An antibody Fv against a carboxymuconolactone decarboxylase family protein

The target was a carboxymuconolactone decarboxylase family protein from Actinomycetes. The site combined a stretch of helix and loop near its N-terminus, a central helical patch and part of the C-terminal end. All structures and binding outcomes here were predicted by computer from the modelled interface, and none was measured.

Target sequence: MSDERRKRGMETMGRVYAWGTVPDLPGDYFDITASHLFGDIWNREGLSVRDRRLLLFGAIAALGEASVLPVQIDAALANDELSADQLREIAIFLTHYIGWPRGAAFNNLVEARISSHKGSGTQQEFPGPKS

Starting Fv: VH: QVQLQESGAELVRPGASVKLSCKASGYTSSNGFYNWVKQRPGQGLEWIGNIYAESGKTNYNQKFKDKATLTVDKSSNTAYIQLSSPTSEDSAVYYCTRDEVTEIYWGQGTTLTVSA VL: DIQLTQSPALMSASPGEKVTMTCSASSSIYNVYWYQQKPRSSPKPWIYLAFTLASGVPARFSGSGSGTSYSLTISSMEAEDAATYYCQQGTRRSWTFGGGTKLELK

Predicted starting complex, target first:
Amino acid sequence: MSDERRKRGMETMGRVYAWGTVPDLPGDYFDITASHLFGDIWNREGLSVRDRRLLLFGAIAALGEASVLPVQIDAALANDELSADQLREIAIFLTHYIGWPRGAAFNNLVEARISSHKGSGTQQEFPGPKS
Amino acid sequence: QVQLQESGAELVRPGASVKLSCKASGYTSSNGFYNWVKQRPGQGLEWIGNIYAESGKTNYNQKFKDKATLTVDKSSNTAYIQLSSPTSEDSAVYYCTRDEVTEIYWGQGTTLTVSA
Amino acid sequence: DIQLTQSPALMSASPGEKVTMTCSASSSIYNVYWYQQKPRSSPKPWIYLAFTLASGVPARFSGSGSGTSYSLTISSMEAEDAATYYCQQGTRRSWTFGGGTKLELK
């Protein structure tokens, strides 16, 4: 893998996760993750970062691996890809295809992350903008 | 490596607008952005906001949204913070930082004193 | 926004003692940074991403934690370690700092 692919991948990882810095780990697993997954796949022009994140929500929620979803939810909020109301719509929609146990787990994460981005939760949120 | 050089100490009267600068040198990436951090004497660190180096897009801590204006001059690789209507509560050290992929670089800080 | 609470606010340690300070978050976080600050100096990055020592940081320092609770540990206190330590979390949208832990040499 070229050094340029790896550098591009690490910069892309920062954008995808909305992080200021990203890890620089040794070993082939991280090198492939940075160089190929982020350097090449996330940078393909056919789909936006937002489109790819929506696909990840579906795939990861269906697998029942809810522990990796908080970083994706936070990134969607931080990058203004999705509103809180849209994340709630995603949870409702996905539940009807992946089932209620996994859908409820996803919904619980969505609400927890929305709450952390809106402060203590002692005030009602404004309705989201109308599309 | 990136180095950040902040402007020198400032003494201003209340209400006199002030603009502090932070010049980046060394290799900088297109993903870089600047943060500004306030520290009053004997107090902790407060995040003011950030600005993307390439686009000039800003995010502000709501506490400072009516106090601070962040700008960037891409051609000189310099970030700015302008403080409107300074009061004695604005007397502090102001740090700039720049996030680059795996490291966070800090400037030396600029001391602002707002005379009573 | 996410709140960070550092404990204790002030502590003392003798040379050779193990030191542990904590940073607690109001909700789960995953990118925690630690800074060391001495008087009249800018904060210095000390630990990146909860675990990775910044360049030049002595190996007696370590970071640990996950979820809502993170710690900085000094395995054996040295005089030069007396400083104020801040934790920080954030995304490109916003940062939050803890209130700091002042570590004094006893």

Numbering is sequential along each chain. Binder residues carry VH or VL, and unprefixed residues belong to the target. The starting Fv, which served as the first lead, gathered both chains around the loop from Ala18 to Pro23 and reached out to Arg15, Val71, Asp80 and Arg113.

The first mutant was VH p.Val101Glu + VL p.Tyr30Phe. VH Val101, in CDR-H3, had rested against Met10 and shared a backbone hydrogen bond with Val22, while VL Tyr30, in CDR-L1, lay on Val71. The mutant ranked far worse, and the model could not place it reliably. A carboxylate beside the nonpolar Met10 was a plausible cause, though this pair could not separate the two mutations.

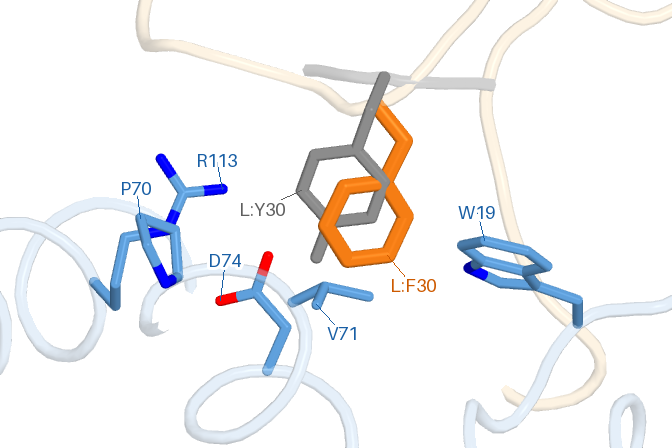
VL p.Tyr30Phe overlaid on the earlier pose near Pro70 and Val71, with the old side chain gray, the new one orange and target residues blue. These views use one predicted model apiece and draw its polar contacts as dashes; a bond that most other predictions lack is treated as absent in the text.

Next came VH p.Asn31Phe + VL p.Tyr30Asn + VL p.Asn31His + VL p.Tyr33Val. VH Asn31, in CDR-H1, had touched Arg15 and hydrogen-bonded to the Glu11 backbone. VL Tyr30 met Val71, VL Asn31 met Trp19, and VL Tyr33 hydrogen-bonded to Thr21. Predicted affinity was far lower, with no dependable binding geometry. Stripping hydrogen-bonding groups and aromatic surface together probably removed too much support.

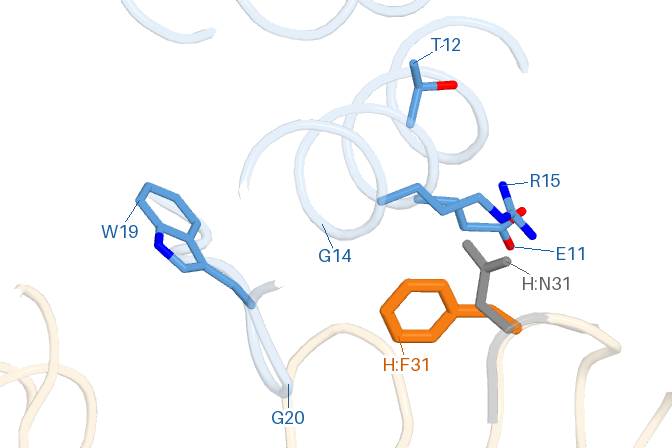
VH p.Asn31Phe with Glu11, Arg15 and Trp19.

VH p.Val101Trp + VH p.Thr102Leu + VH p.Glu103Tyr + VL p.Ser28Glu mainly enlarged CDR-H3. VH Val101 had engaged Met10 and Val22, VH Thr102 and VH Glu103 only grazed the region around Thr21, and the VL Ser28 backbone hydrogen-bonded to Arg113. This mutant ranked far below the lead and found no convincing placement. The bulkier loop may have crowded the target.

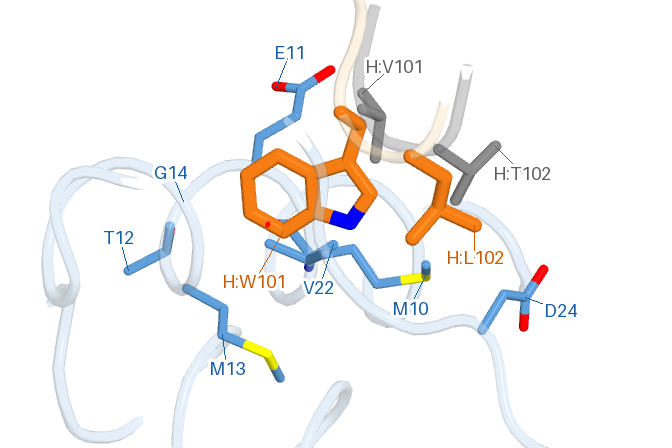
VH p.Val101Trp + VH p.Thr102Leu overlaid on the earlier pose near Met10, Val22 and Asp24.

In VL p.Tyr30Phe + VL p.Leu49Phe, the tyrosine had covered Val71 and the CDR-L2 leucine had leaned on Val22 and Pro23. The pair ranked better and became the current lead. VL Phe30 now spanned Pro70 and Val71, and VL Phe49 met Trp19 and Pro23. Phenyl rings suit proline and tryptophan surfaces, so either could have helped. The result also pointed to VH p.Val101Glu as the likelier problem in the first mutant.

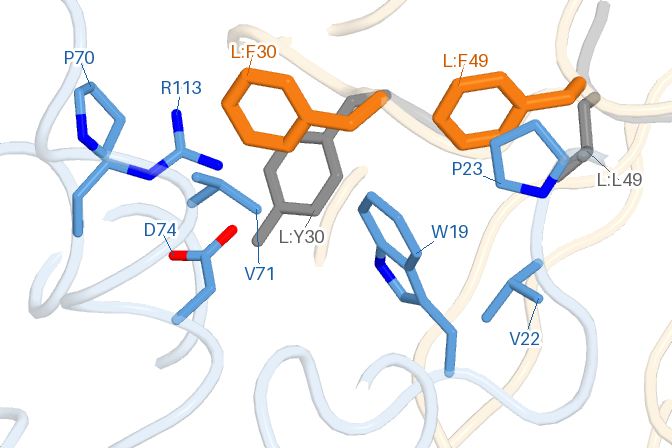
VL p.Tyr30Phe + VL p.Leu49Phe with Trp19, Pro23, Pro70 and Val71.

VH p.Ser29Tyr + VH p.Thr102Ser replaced a CDR-H1 serine that brushed Glu11 and a threonine that now sat against Asp24. Predicted affinity was essentially unchanged, and the lead stayed. VH Tyr29 lay along Glu11 and hydrogen-bonded to the Gly20 backbone, but VH Ser102 kept only glancing contacts. A gain and a loss may have cancelled.

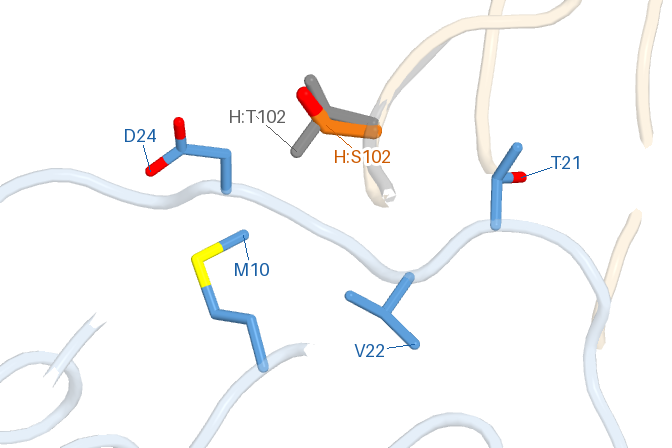
VH p.Thr102Ser with Met10, Thr21, Val22 and Asp24.

VH p.Asn31Asp put a charge on the residue that hydrogen-bonded to the Glu11 backbone. It ranked about level with the current lead and was not kept. The aspartate formed a salt bridge with Arg15 but gave up the hydrogen bond, apparently an even trade.

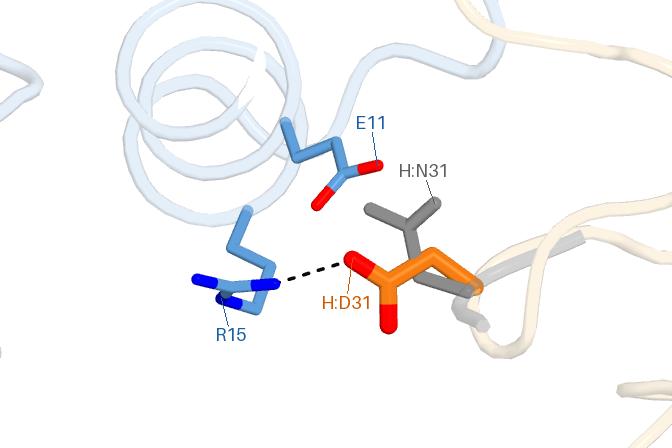
VH p.Asn31Asp with Glu11 and Arg15.

VL p.Arg92Tyr changed a CDR-L3 residue that lay across Arg15, Ala18 and Trp19 and hydrogen-bonded to the backbones of the latter two. Predicted affinity fell sharply, and the complex no longer had a trustworthy arrangement. As a lone mutation, it showed how much the model depended on this arginine. A rigid ring probably could not follow the loop as the long, flexible side chain had.

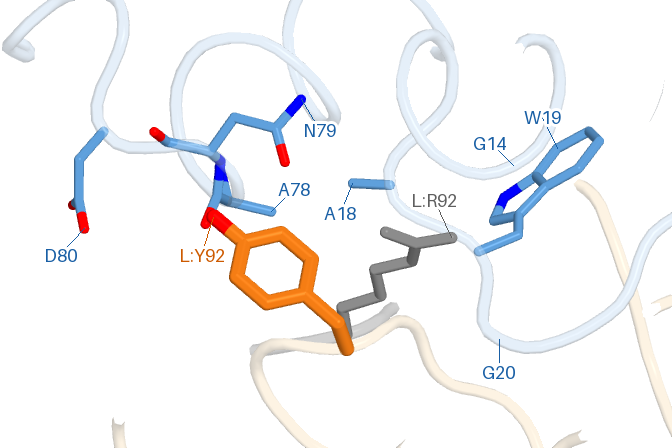
VL p.Arg92Tyr overlaid on the earlier pose near Ala18, Trp19 and Gly20.

VH p.Thr102Leu + VL p.Phe30Trp enlarged the residues facing Asp24 and the Pro70 and Val71 patch, respectively. The mutant ranked worse. Both kept their partners, and VL Trp30 also reached Arg113, so the contacts did not explain the drop. Leucine beside an acid or an oversized indole might have been responsible.

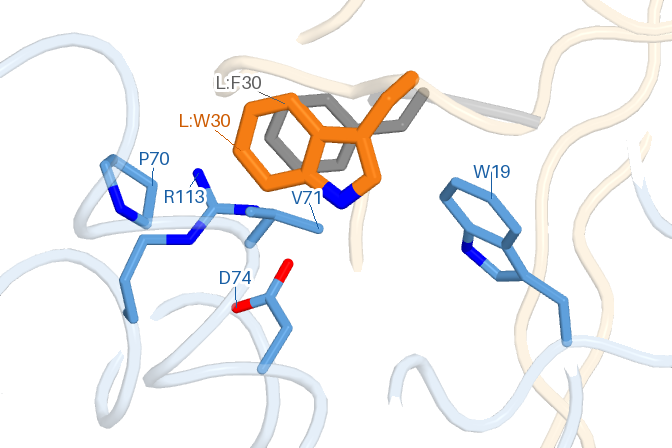
VL p.Phe30Trp with Pro70, Val71 and Arg113.

VL p.Thr52Val swapped a hydroxyl for a methyl on a CDR-L2 residue that skimmed Leu25. Predicted affinity rose, making this the current lead. The valine made only light contact with Pro23 and Leu25, while elsewhere VL Arg93 recovered the salt bridge to Asp80 seen in the starting Fv. A nonpolar group may suit that edge better, although such slight contact hardly accounted for the gain.

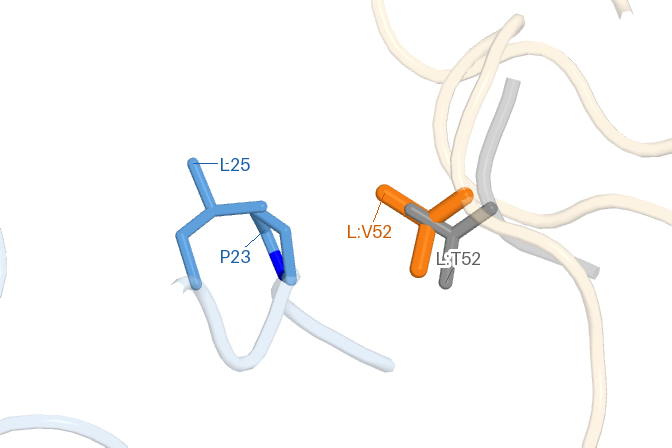
VL p.Thr52Val with Pro23 and Leu25.

The next mutant combined VH p.Ser30Pro + VH p.Asn31Asp + VH p.Tyr52His + VL p.Trp95Gln. VH Asn31 by now only grazed Arg15, and the other three had no consistent contact with the target. It ranked better, and all four mutations were carried forward. VH Asp31 paired with Arg15 and VH Thr102 gained contact with Val22, while the other new residues stayed off the target. Since the aspartate alone had made no difference earlier, indirect effects on loop shape may have contributed, and no one mutation could be credited.

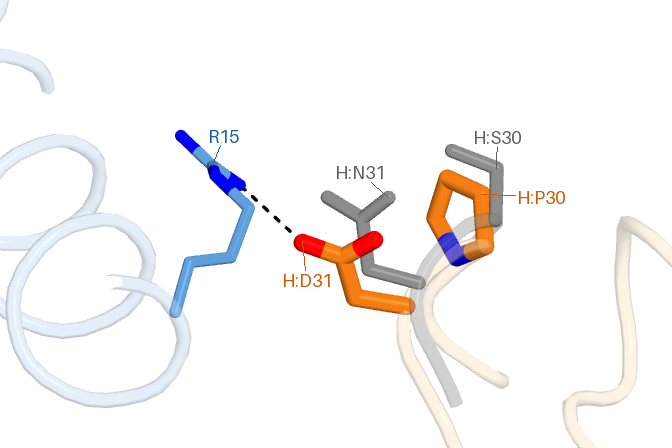
VH p.Asn31Asp + VH p.Ser30Pro with Arg15.

VL p.Phe49Gln exchanged the ring against Trp19 and Pro23 for an amide. Predicted affinity was lower. The glutamine hydrogen-bonded to the side chain and backbone of Thr21 and touched Val22 and Pro23, but left Trp19. VH Thr102 also lost Val22 and Asp24, and VL Phe51 lost Leu25. The new hydrogen bonds apparently could not replace the aromatic packing.

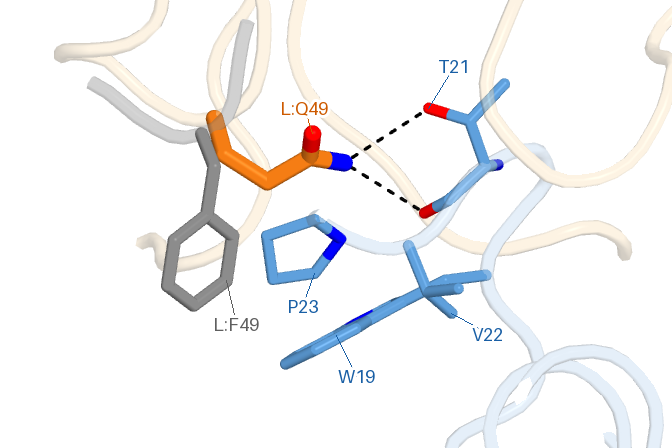
VL p.Phe49Gln with Trp19, Thr21, Val22 and Pro23.

VL p.Asn31Asp + VL p.Tyr48Met + VL p.Phe51Ser + VL p.Thr91Ser altered four light-chain positions. VL Asn31 had met Trp19 and hydrogen-bonded to the Thr21 backbone, framework VL Tyr48 brushed Thr21, VL Phe51 covered Leu25, and VL Thr91 touched Ala18 and Ala78. The mutant ranked far worse. VL Asp31 and VL Ser51 disengaged, VL Ser91 scarcely reached the alanines, and more distant contacts with Lys7, Ser116 and His117 disappeared. VL Met48 settled against Thr21 and VL Phe49 reached Val22, but the combined losses probably outweighed this.

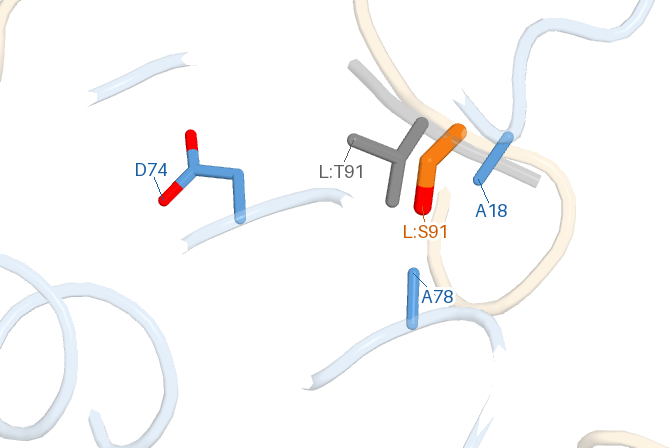
VL p.Thr91Ser with Ala18, Asp74 and Ala78.

In VH p.Lys57Glu + VH p.Val101Asn + VH p.Thr102Trp + VL p.Ser94Asn, the CDR-H2 lysine had formed a salt bridge with Asp80. VH Val101 had contacted Met10, Glu11 and Val22, VH Thr102 lay among Met10, Val22 and Asp24, and VL Ser94 grazed Ser120. Predicted affinity was much lower, and the model settled on no credible complex. Repulsion from Asp80, polarity beside Met10 and crowding by the tryptophan were all possible causes.

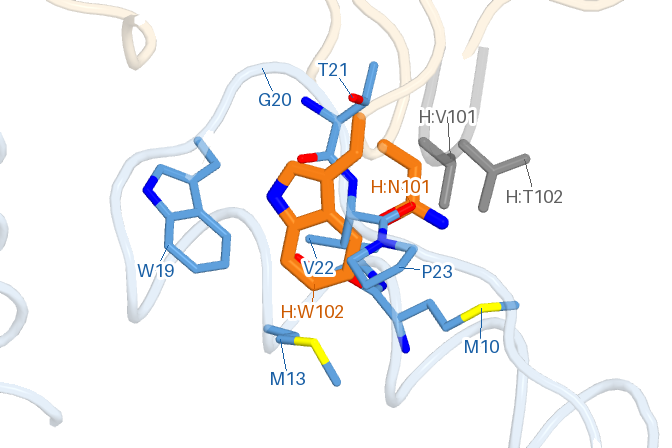
VH p.Thr102Trp + VH p.Val101Asn overlaid on the earlier pose near Met10, Glu11 and Val22.

VL p.Phe49Leu restored the starting residue in place of the ring on Trp19 and Pro23. It ranked far worse than the current lead. The leucine returned to Val22 and Pro23 without engaging Trp19. Hydrogen bonds from VH Tyr27 to Lys7 and from VL Asn31 to the Thr21 backbone were lost, as was the VL Ile2 contact with His117. With the glutamine result, this suggested that hydrophobicity alone was insufficient and that a ring reaching Trp19 helped seat the whole Fv.

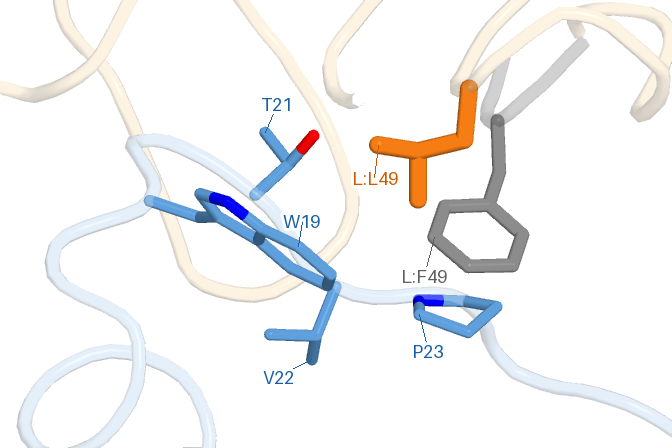
VL p.Phe49Leu with Trp19, Thr21, Val22 and Pro23.

The best design overall was therefore VH p.Ser30Pro + VH p.Asn31Asp + VH p.Tyr52His + VL p.Tyr30Phe + VL p.Leu49Phe + VL p.Thr52Val + VL p.Trp95Gln. It ranked far better than the starting Fv, with a confidently predicted interface.

Final Fv: VH: QVQLQESGAELVRPGASVKLSCKASGYTSPDGFYNWVKQRPGQGLEWIGNIHAESGKTNYNQKFKDKATLTVDKSSNTAYIQLSSPTSEDSAVYYCTRDEVTEIYWGQGTTLTVSA VL: DIQLTQSPALMSASPGEKVTMTCSASSSIFNVYWYQQKPRSSPKPWIYFAFVLASGVPARFSGSGSGTSYSLTISSMEAEDAATYYCQQGTRRSQTFGGGTKLELK

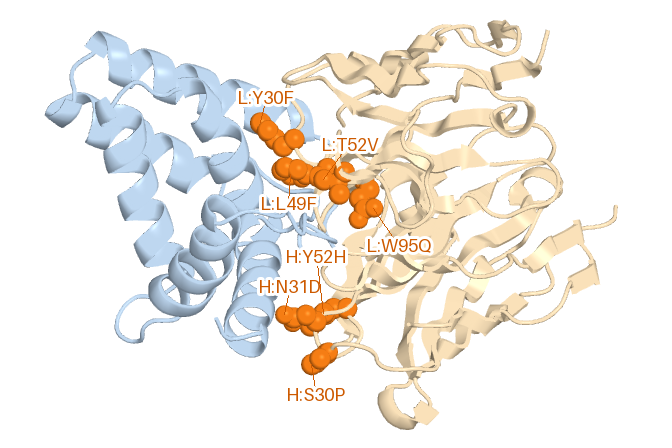
The final complex, with the target pale blue, the binder pale orange and side chains that differ from the start as orange spheres.

The predictions favored a close fit around the loop from Ala18 to Leu25. Single mutations gave the clearest support for arginine at VL 92 along Ala18 and Trp19, phenylalanine at VL 49 against Trp19 and Pro23, and valine at VL 52 near Leu25. Combined mutants suggested keeping compact residues, VH Val101 and VH Thr102, by Met10 and Val22, and VL Phe30 on Pro70 and Val71. They also pointed to VL Phe51 on Leu25, VL Thr91 against Ala18 and Ala78, and the hydrogen bonds of VL Asn31 and VL Tyr33 to Thr21. The favored design offered VH Lys57 and VL Arg93 to Asp80, and VH Asp31 to Arg15, though that aspartate did not help alone. The predictions argued against losing the ring at VL 49, putting tyrosine at VL 92 and, less certainly, placing polar or bulky residues at VH 101, larger ones at VH 102 or an acid opposite Asp80. Added contacts alone did not reliably raise predicted affinity.